User: The target is a tail assembly chaperone from Jesfedecavirus, possibly just one domain of it: MKLSDIALKTKEVEFSFPLFENFKVKLTYISKPEEAKLRQEAMVVKVDEKADLPYQEFDQDKFSELLASKVVTGWSGLTYEILSNLMVIDDSGIEDMSEEVPYSPENAVTLIKYSKHFDAWVGANLIKIGGFRTKREKSPVQES

The starting binder is this nanobody: EVQLVESGGGLVQAGGSLRLSCVASGITLEDDMLAWYRQPPGNERDWVATILNRATGYADSVKGRFTVSRDNAKNTLYLQMNSLEPEDTATYYCWDILYNIWGQGTLVTVSS

This is the structural model for those sequences.
């Protein structure tokens, strides 16, 4: 059997957000080749204002937005009450804090950008979906 | 040199109590989202409790028996476990979600 025949390009898994169990998030692992496509898409052409010559550079913000929209692929149960615990919001126009925030790729990008805790939680669980262990140095827990 | 170190595990009879501690070094826990997980023998790691600022949340299996808290002056996360049951037997881990750092774990064994 060739490993390329059974290697998954993506894998979606649903998680409950630990503080808010009714908040369910669909996270999608993307393989290194699929991530590389996003990195290439984040290369942008800019112009050196002094030399009036084009050059390419990696746009980290664009890459982060592309990645967020590809790795957070759905949710349910995100109320405005929960949102107010994850990021700072202006709720003056919100009559019912129990109302749900619909999933969209744009909303997922916003939540990643404005909530350090959500961003970190997503990153940690993407590692878990991929089956990676922390490998830089052996954990003492694994040795005992 | 960032570490989380759990302590306070041990053998306890059913109905007993334990308090677990998770001491951080190399970072300040302040407003981090912090969690306790446990891994029963031969099973996956299960969520137990989370604290973010003043908000706390618990798995249904531990509600009313376990209390998570933190003491920022001591840079320590706590788990108070009361009315322990044999099903609570597990290795307990603390997790700083912001930095994605896990402790080594502390074993809790509840005998019937």
């Amino acid at each position: 059997m060739k490993l390329s025949d059974i290697a998954l390009k993506t894998k979606e898994v649903e998680f409950s957000f630990p503080l808010f169990e009714n908040f369910k998030v669909k996270l999608t692992y993307i393989s290194k080749p699929e991530e590389a496509k996003l990195r290439q898409e984040a290369m942008v052409v800019k112009v050196d204002e002094k030399a009036d010559l084009p050059y390419q550079e990696f746009d980290q913000d664009k890459f982060s937005e592309l990645l967020a929209s590809k790795v957070v692929t759905g949710w349910s149960g995100l109320t405005y009450e929960i949102l107010s615990n994850l990021m700072v919001i202006d709720d003056s126009g919100i009559e019912d804090m129990s109302e749900e925030v619909p999933y969209s790729p744009e909303n997922a990008v916003t939540l990643i950008k404005y909530s350090k805790h959500f961003d970190a939680w997503v990153g940690a669980n993407l590692i878990k979906i991929g089956g990676f262990r922390t490998k830089r140095e052996k954990s003492p827990v694994q040795e005992s | 040199e960032v570490q989380l170190v759990e302590s306070g595990g041990g053998l306890v009879q059913a109905g007993g109590s334990l308090r677990l501690s998770c001491v951080a070094s190399g970072i300040t826990l302040e407003d981090d989202m912090l969690a306790w997980y446990r891994q029963p023998p031969g099973n996956e790691r299960d969520w137990v409790a989370t604290i973010l600022n003043r908000a706390t949340g618990y798995a249904d299996s531990v509600k009313g028996r376990f209390t998570v808290s933190r003491d920022n002056a001591k840079n320590t996360l706590y788990l108070q476990m009361n009315s322990l049951e044999p099903e609570d037997t597990a290795t307990y881990y603390c997790w700083d979600i912001l930095y994605n750092i896990w402790g080594q774990g502390t074993l809790v064994t509840v005998s019937s």

Which site are we considering?

Expert: It comprises target loop residues F17 to E21, K128 and K135, and helical residues N85, K116, H117, A120, W121, A124 and I127. Numbering is sequential along each chain, with no antibody scheme. All structures and binding effects here are computed, and none is measured.

User: Each variant is compared with the reference, the best design up to that point. The starting nanobody has no reliable pose, so its CDR1 residue D31 has no assignable contacts. Say whether D31Y raises predicted binding.

Expert: It doesn't; it lowers it. The pose remains uncertain, so no contacts explain the decline.

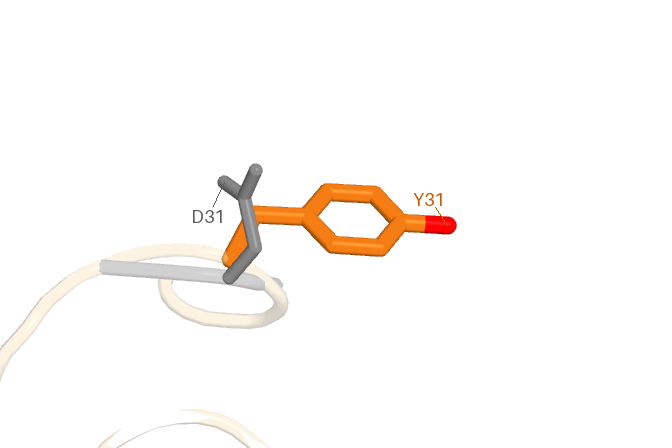
D31Y, with the old binder laid onto the new pose, the old side chain gray and the new one orange; target residues, blue in these close-ups, are too distant to be drawn. These views use one predicted model apiece and draw its polar contacts as dashes; the text goes by what most predictions agree on, which may be fewer bonds.

User: Does D31L, at the same position, confer improved recognition in the model?

Expert: No, predicted recognition worsens, again without a dependable pose. Neither hydrophobic replacement improves on aspartate.

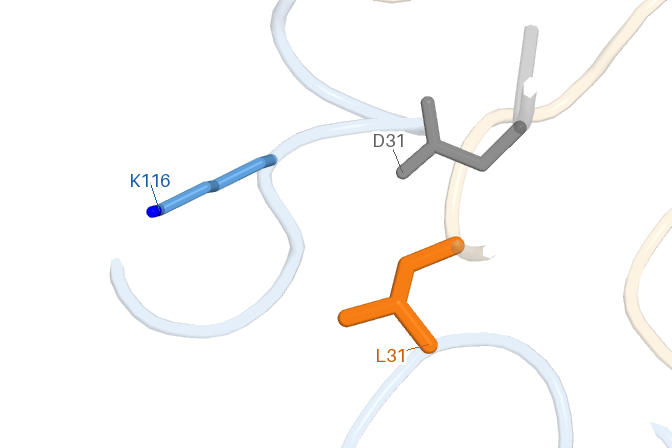
D31L beside target K116.

User: Binder T50, in CDR2, also has no assignable contacts. Is the T50S variant expected to bind worse?

Expert: No, far better. A credible pose appears, with S50 against target L19. Serine keeps the hydroxyl and drops a methyl group, which may let the target loop sit closer. This variant becomes the reference.

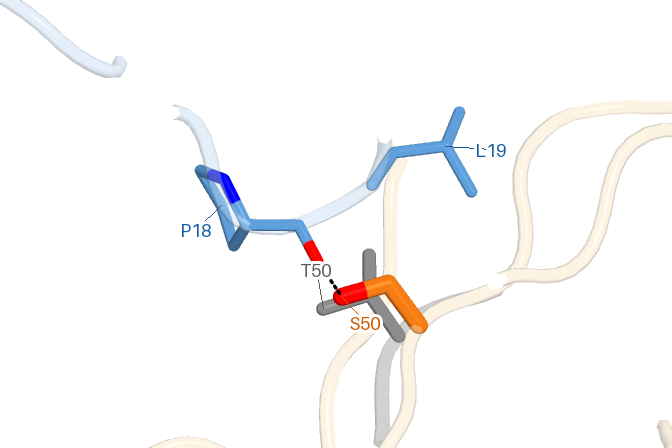
T50S with target P18 and L19.

User: L98, in the binder's CDR3, rests on target K116. Say whether L98I raises computed binding.

Expert: It doesn't; it lowers it. I98 reaches both K116 and H117, and the binder's D31 backbone gains a hydrogen bond to H117. However, binder M33 and W47 both lose target L19. Branching nearer the backbone may tilt the nanobody toward the helix at the loop's expense.

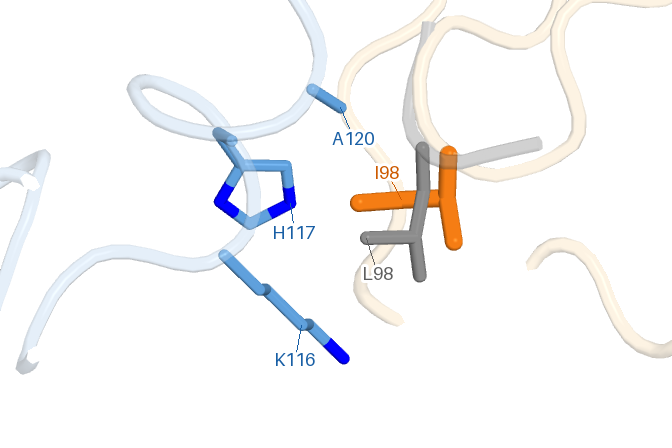
L98I with target K116, H117 and A120.

User: Next door, I97 lies against target A120 and W121. Does I97L improve predicted recognition?

Expert: No, it worsens sharply, and the pose becomes unreliable. These isomers are similarly hydrophobic, so shape probably matters here, perhaps isoleucine's branch at the beta carbon.

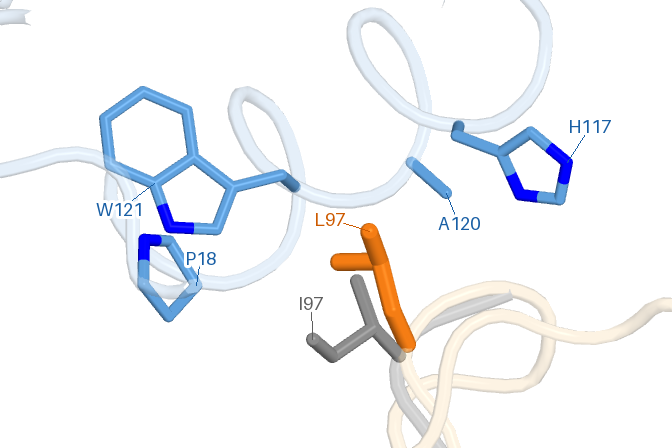
I97L laid onto the earlier pose, with target P18, H117, A120 and W121.

User: L52, in CDR2, bridges target L19 and H117. Is L52M predicted to bind worse?

Expert: Yes, worse. M52 keeps both partners and extends to target N85, but binder W47 loses L19. The longer, more flexible chain may seat the binder less snugly on the loop.

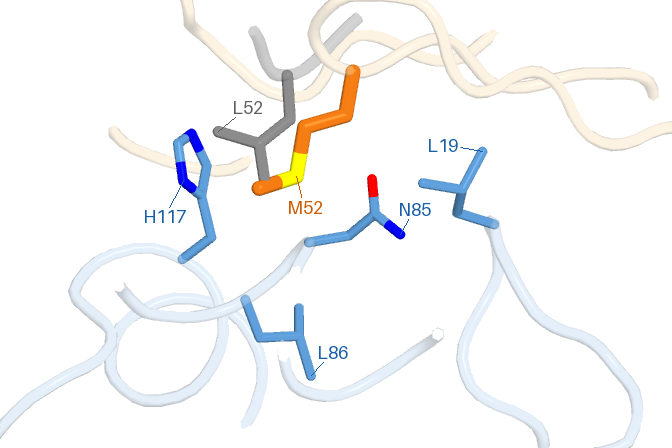
L52M with target L19, N85, L86 and H117.

User: Back to I97 and its partners, A120 and W121. Say whether I97E raises modelled binding.

Expert: It doesn't; it lowers it greatly, leaving no trustworthy pose. Burying a carboxylate against alanine and tryptophan would probably cost hydration with little in return.

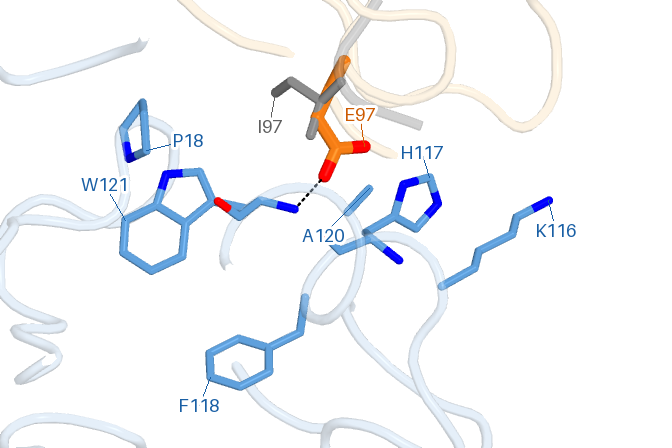
I97E with target P18, K116, H117, A120 and W121.

User: Binder M33, in CDR1, contacts target F17, P18, L19 and H117. I51 grazes L19, Y58 grazes E21, and I97 meets A120 and W121. Does M33T+I51L+Y58R+I97W improve computed recognition?

Expert: No, it becomes far worse, and the model cannot place the binder reliably. Shortening a well-connected methionine and enlarging position 97 are both plausible causes, but neither is isolated.

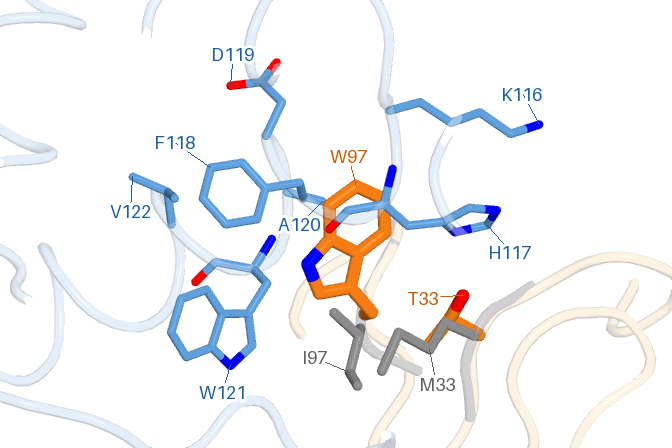
I97W and M33T laid onto the earlier pose, with target residues K116 to V122.

User: Binder I51 and G57 brush target L19, L52 spans L19 and H117, and N100, in CDR3, meets A124. Is I51V+L52Y+G57E+N100V expected to bind worse?

Expert: Yes, far worse, with no convincing pose. Tyrosine and glutamate could crowd the target loop, though this variant cannot assign blame to any one replacement.

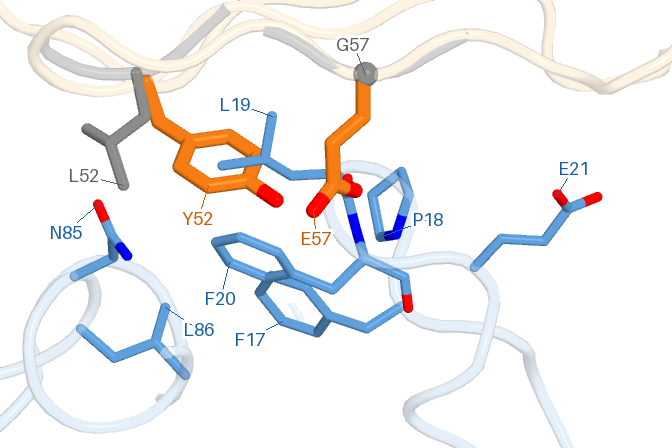
L52Y and G57E laid onto the earlier pose, with target F17 to E21, N85 and L86.

User: A55, in CDR2, touches target L19. Say whether A55V raises predicted binding.

Expert: It does. V55 retains L19 and also reaches F20. Its extra methyl groups probably cover more of this hydrophobic stretch. The reference now carries T50S+A55V.

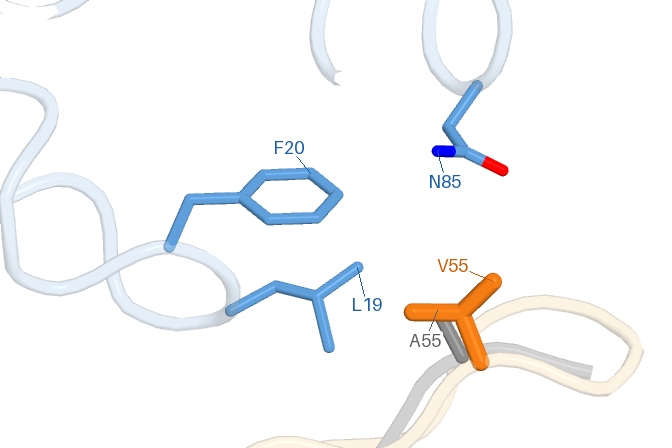
A55V with target L19, F20 and N85.

User: D32, in CDR1, only skims target H117. Does D32F improve recognition in the model?

Expert: No, predicted recognition is much worse. F32 makes only glancing contact with K116 and H117. Binder I97 gains H117, while W95 loses target A124. The ring seems to find no pocket and may disturb CDR3, although these small changes hardly explain so large a drop.

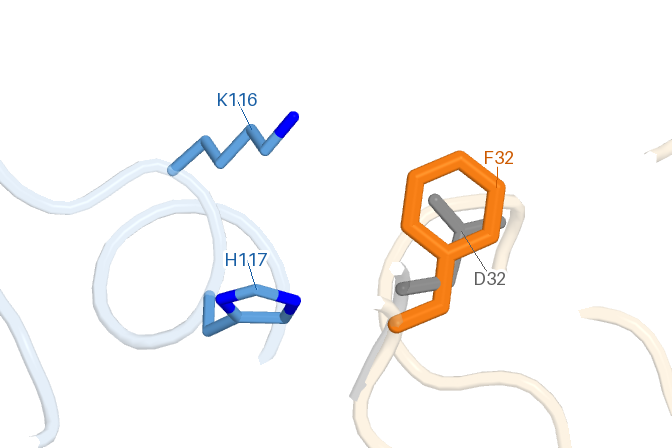
D32F with target K116 and H117.

User: L52 still sits between target L19 and H117. Is L52K predicted to bind worse?

Expert: Yes, far worse, and the pose is no longer credible. Lysine brings a charge beside L19. Since methionine also falls short, leucine's compact shape probably matters along with its hydrophobicity.

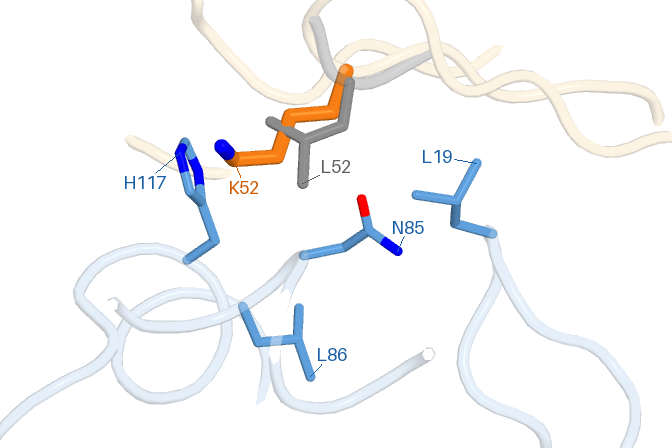
L52K laid onto the earlier pose, with target L19, N85, L86 and H117.

User: T28, in CDR1, has no consistent partner. In this reference, S50 touches target L19 and hydrogen-bonds to the P18 backbone, V55 covers L19 and F20, and I97 meets W121. Say whether T28D+S50T+V55A+I97V raises computed binding.

Expert: It doesn't; it lowers it greatly, and the pose is uncertain. The variant undoes both earlier gains, which could be explanation enough, so it says little about T28D or I97V.

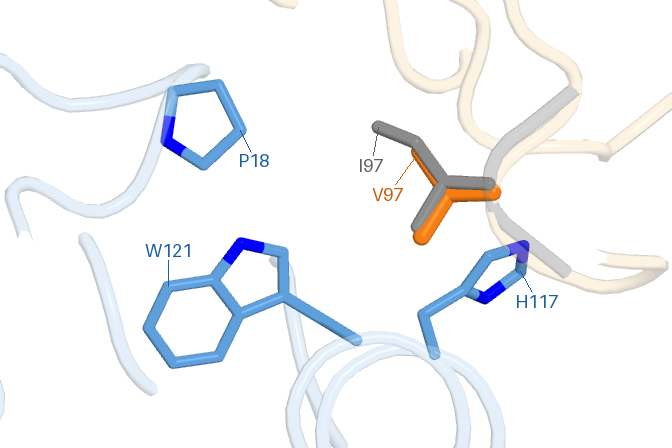
I97V with target P18, H117 and W121.

User: Binder N100 lies against target A124. Does N100V alone improve predicted recognition?

Expert: No, it worsens greatly. The pose shifts, and V100 merely brushes S144 at the target's C-terminus. Binder W47 loses P18 and E21, and D60 moves away from E21. Even relieving that like-charge pairing does not compensate. Asparagine may support a CDR3 conformation that valine cannot.

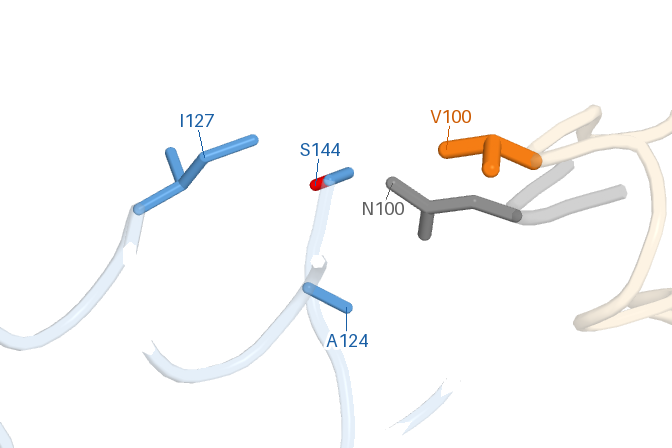
N100V with target A124, I127 and S144.

User: Binder M33 nestles among target F17, P18, L19 and H117. Is M33Y expected to bind worse?

Expert: Yes, far worse, with no dependable pose. Flexible methionine can presumably fit between loop and helix where a rigid ring cannot.

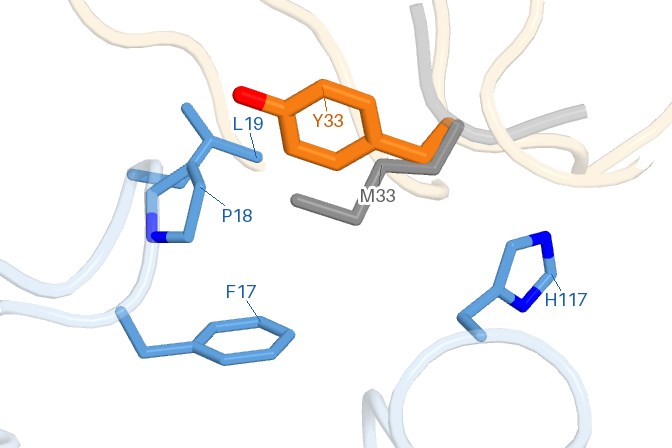
M33Y with target F17, P18, L19 and H117.

User: Binder L52 contacts target L19 and H117, G57 skims L19, Y58 skims E21, and I97 meets W121. Say whether L52A+G57L+Y58D+I97F raises modelled binding.

Expert: It doesn't; it falls steeply, and the binder's placement is unresolved. Alanine could leave a gap, leucine and phenylalanine could clash, and aspartate could repel E21. These possibilities cannot be separated.

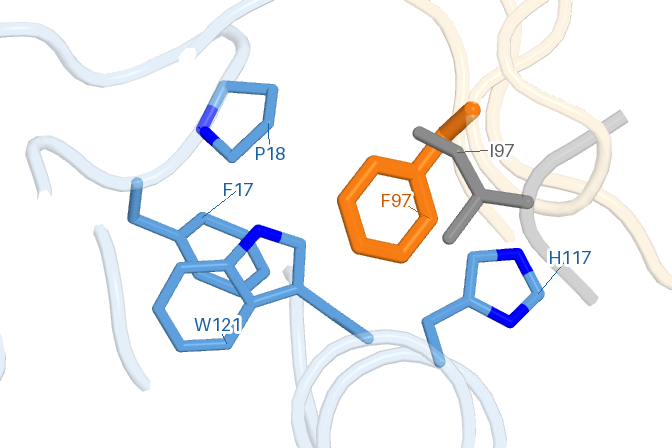
I97F with target F17, P18, H117 and W121.

User: Binder D31 grazes target H117, T56 grazes L19, I97 rests on W121, and L98 on K116. Does D31Y+T56V+I97P+L98F improve computed recognition?

Expert: No, it is far worse, without a reliable pose. Proline might distort CDR3, and D31Y is unfavorable in the starting design, but no single cause is established.

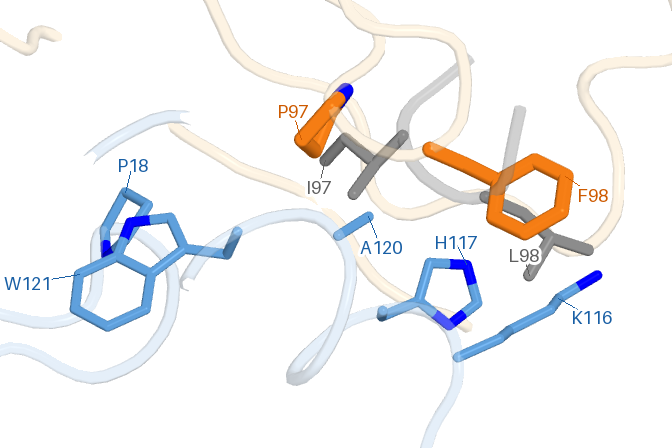
I97P and L98F with target P18, K116, H117, A120 and W121.

User: Binder T56 and Y58 lightly touch target L19 and E21, respectively. I97 meets W121, and Y99 has no lasting contact. Is T56V+Y58R+I97V+Y99S predicted to bind worse?

Expert: No, better, and it becomes the reference. V97 contacts both A120 and W121, and binder L98 gains H117. V56 and R58 still only graze their partners, and S99 has none. The smaller valine, still beta-branched, may let CDR3 settle against the helix, while arginine may suit the acidic E21, though no salt bridge appears. No replacement earns individual credit. T56V, Y58R and I97V each also occur in a losing combination, so a group's result is a poor guide to its members.

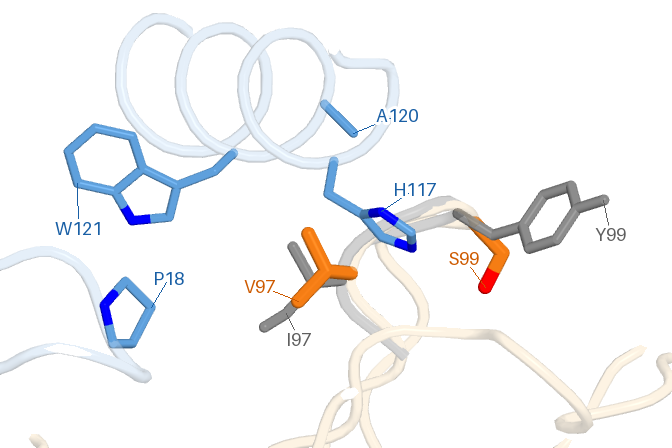
I97V and Y99S with target P18, H117, A120 and W121.

User: Which design is best overall?

Expert: That one, carrying T50S+A55V+T56V+Y58R+I97V+Y99S: EVQLVESGGGLVQAGGSLRLSCVASGITLEDDMLAWYRQPPGNERDWVASILNRVVGRADSVKGRFTVSRDNAKNTLYLQMNSLEPEDTATYYCWDVLSNIWGQGTLVTVSS

It is predicted to bind far better than the starting nanobody, with moderate confidence in the interface.

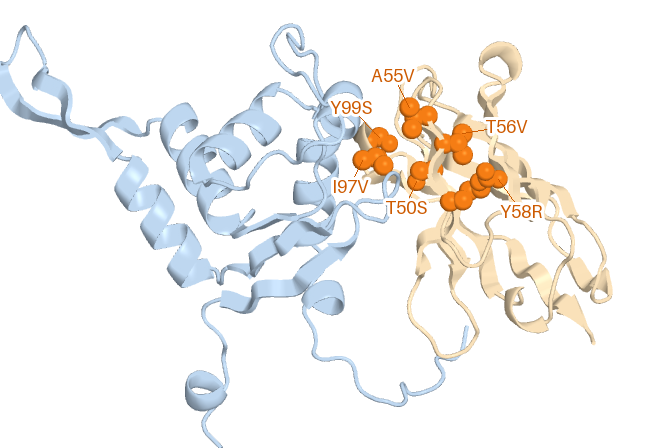
The final complex, with the target pale blue, the binder pale orange and side chains that differ from the start as orange spheres.

User: What does this target want from a binder?

Expert: The predictions favor a close, largely hydrophobic fit to two neighboring surfaces, the F17 to E21 loop and the helix from K116 to A124.

At the loop, they favor small, polar serine at binder position 50 and compact valine at 55, which reaches target L19 and F20. Both S50 and framework W47 hydrogen-bond to the target's P18 backbone, and W47 also covers P18, L19 and E21. The binder's D60 backbone bonds to E21, although their like charges remain close.

Between loop and helix, the model prefers flexible methionine at binder position 33 and leucine at 52, each touching target L19 and H117. The backbones of binder D31 and M33 also hydrogen-bond to H117.

Along the helix, it favors a beta-branched isoleucine or valine at binder position 97 against target A120 and W121, leucine at 98 against K116 and H117, and asparagine at 100 against A124. Binder W95 adds contact with W121 and A124.

The predictions argue against aromatic rings at binder positions 31 to 33, leucine at 31 or 97, lysine or methionine at 52, glutamate at 97 and valine at 100. They also disfavor gaining a contact at the cost of the existing hold on target L19, as happens with L98I and L52M.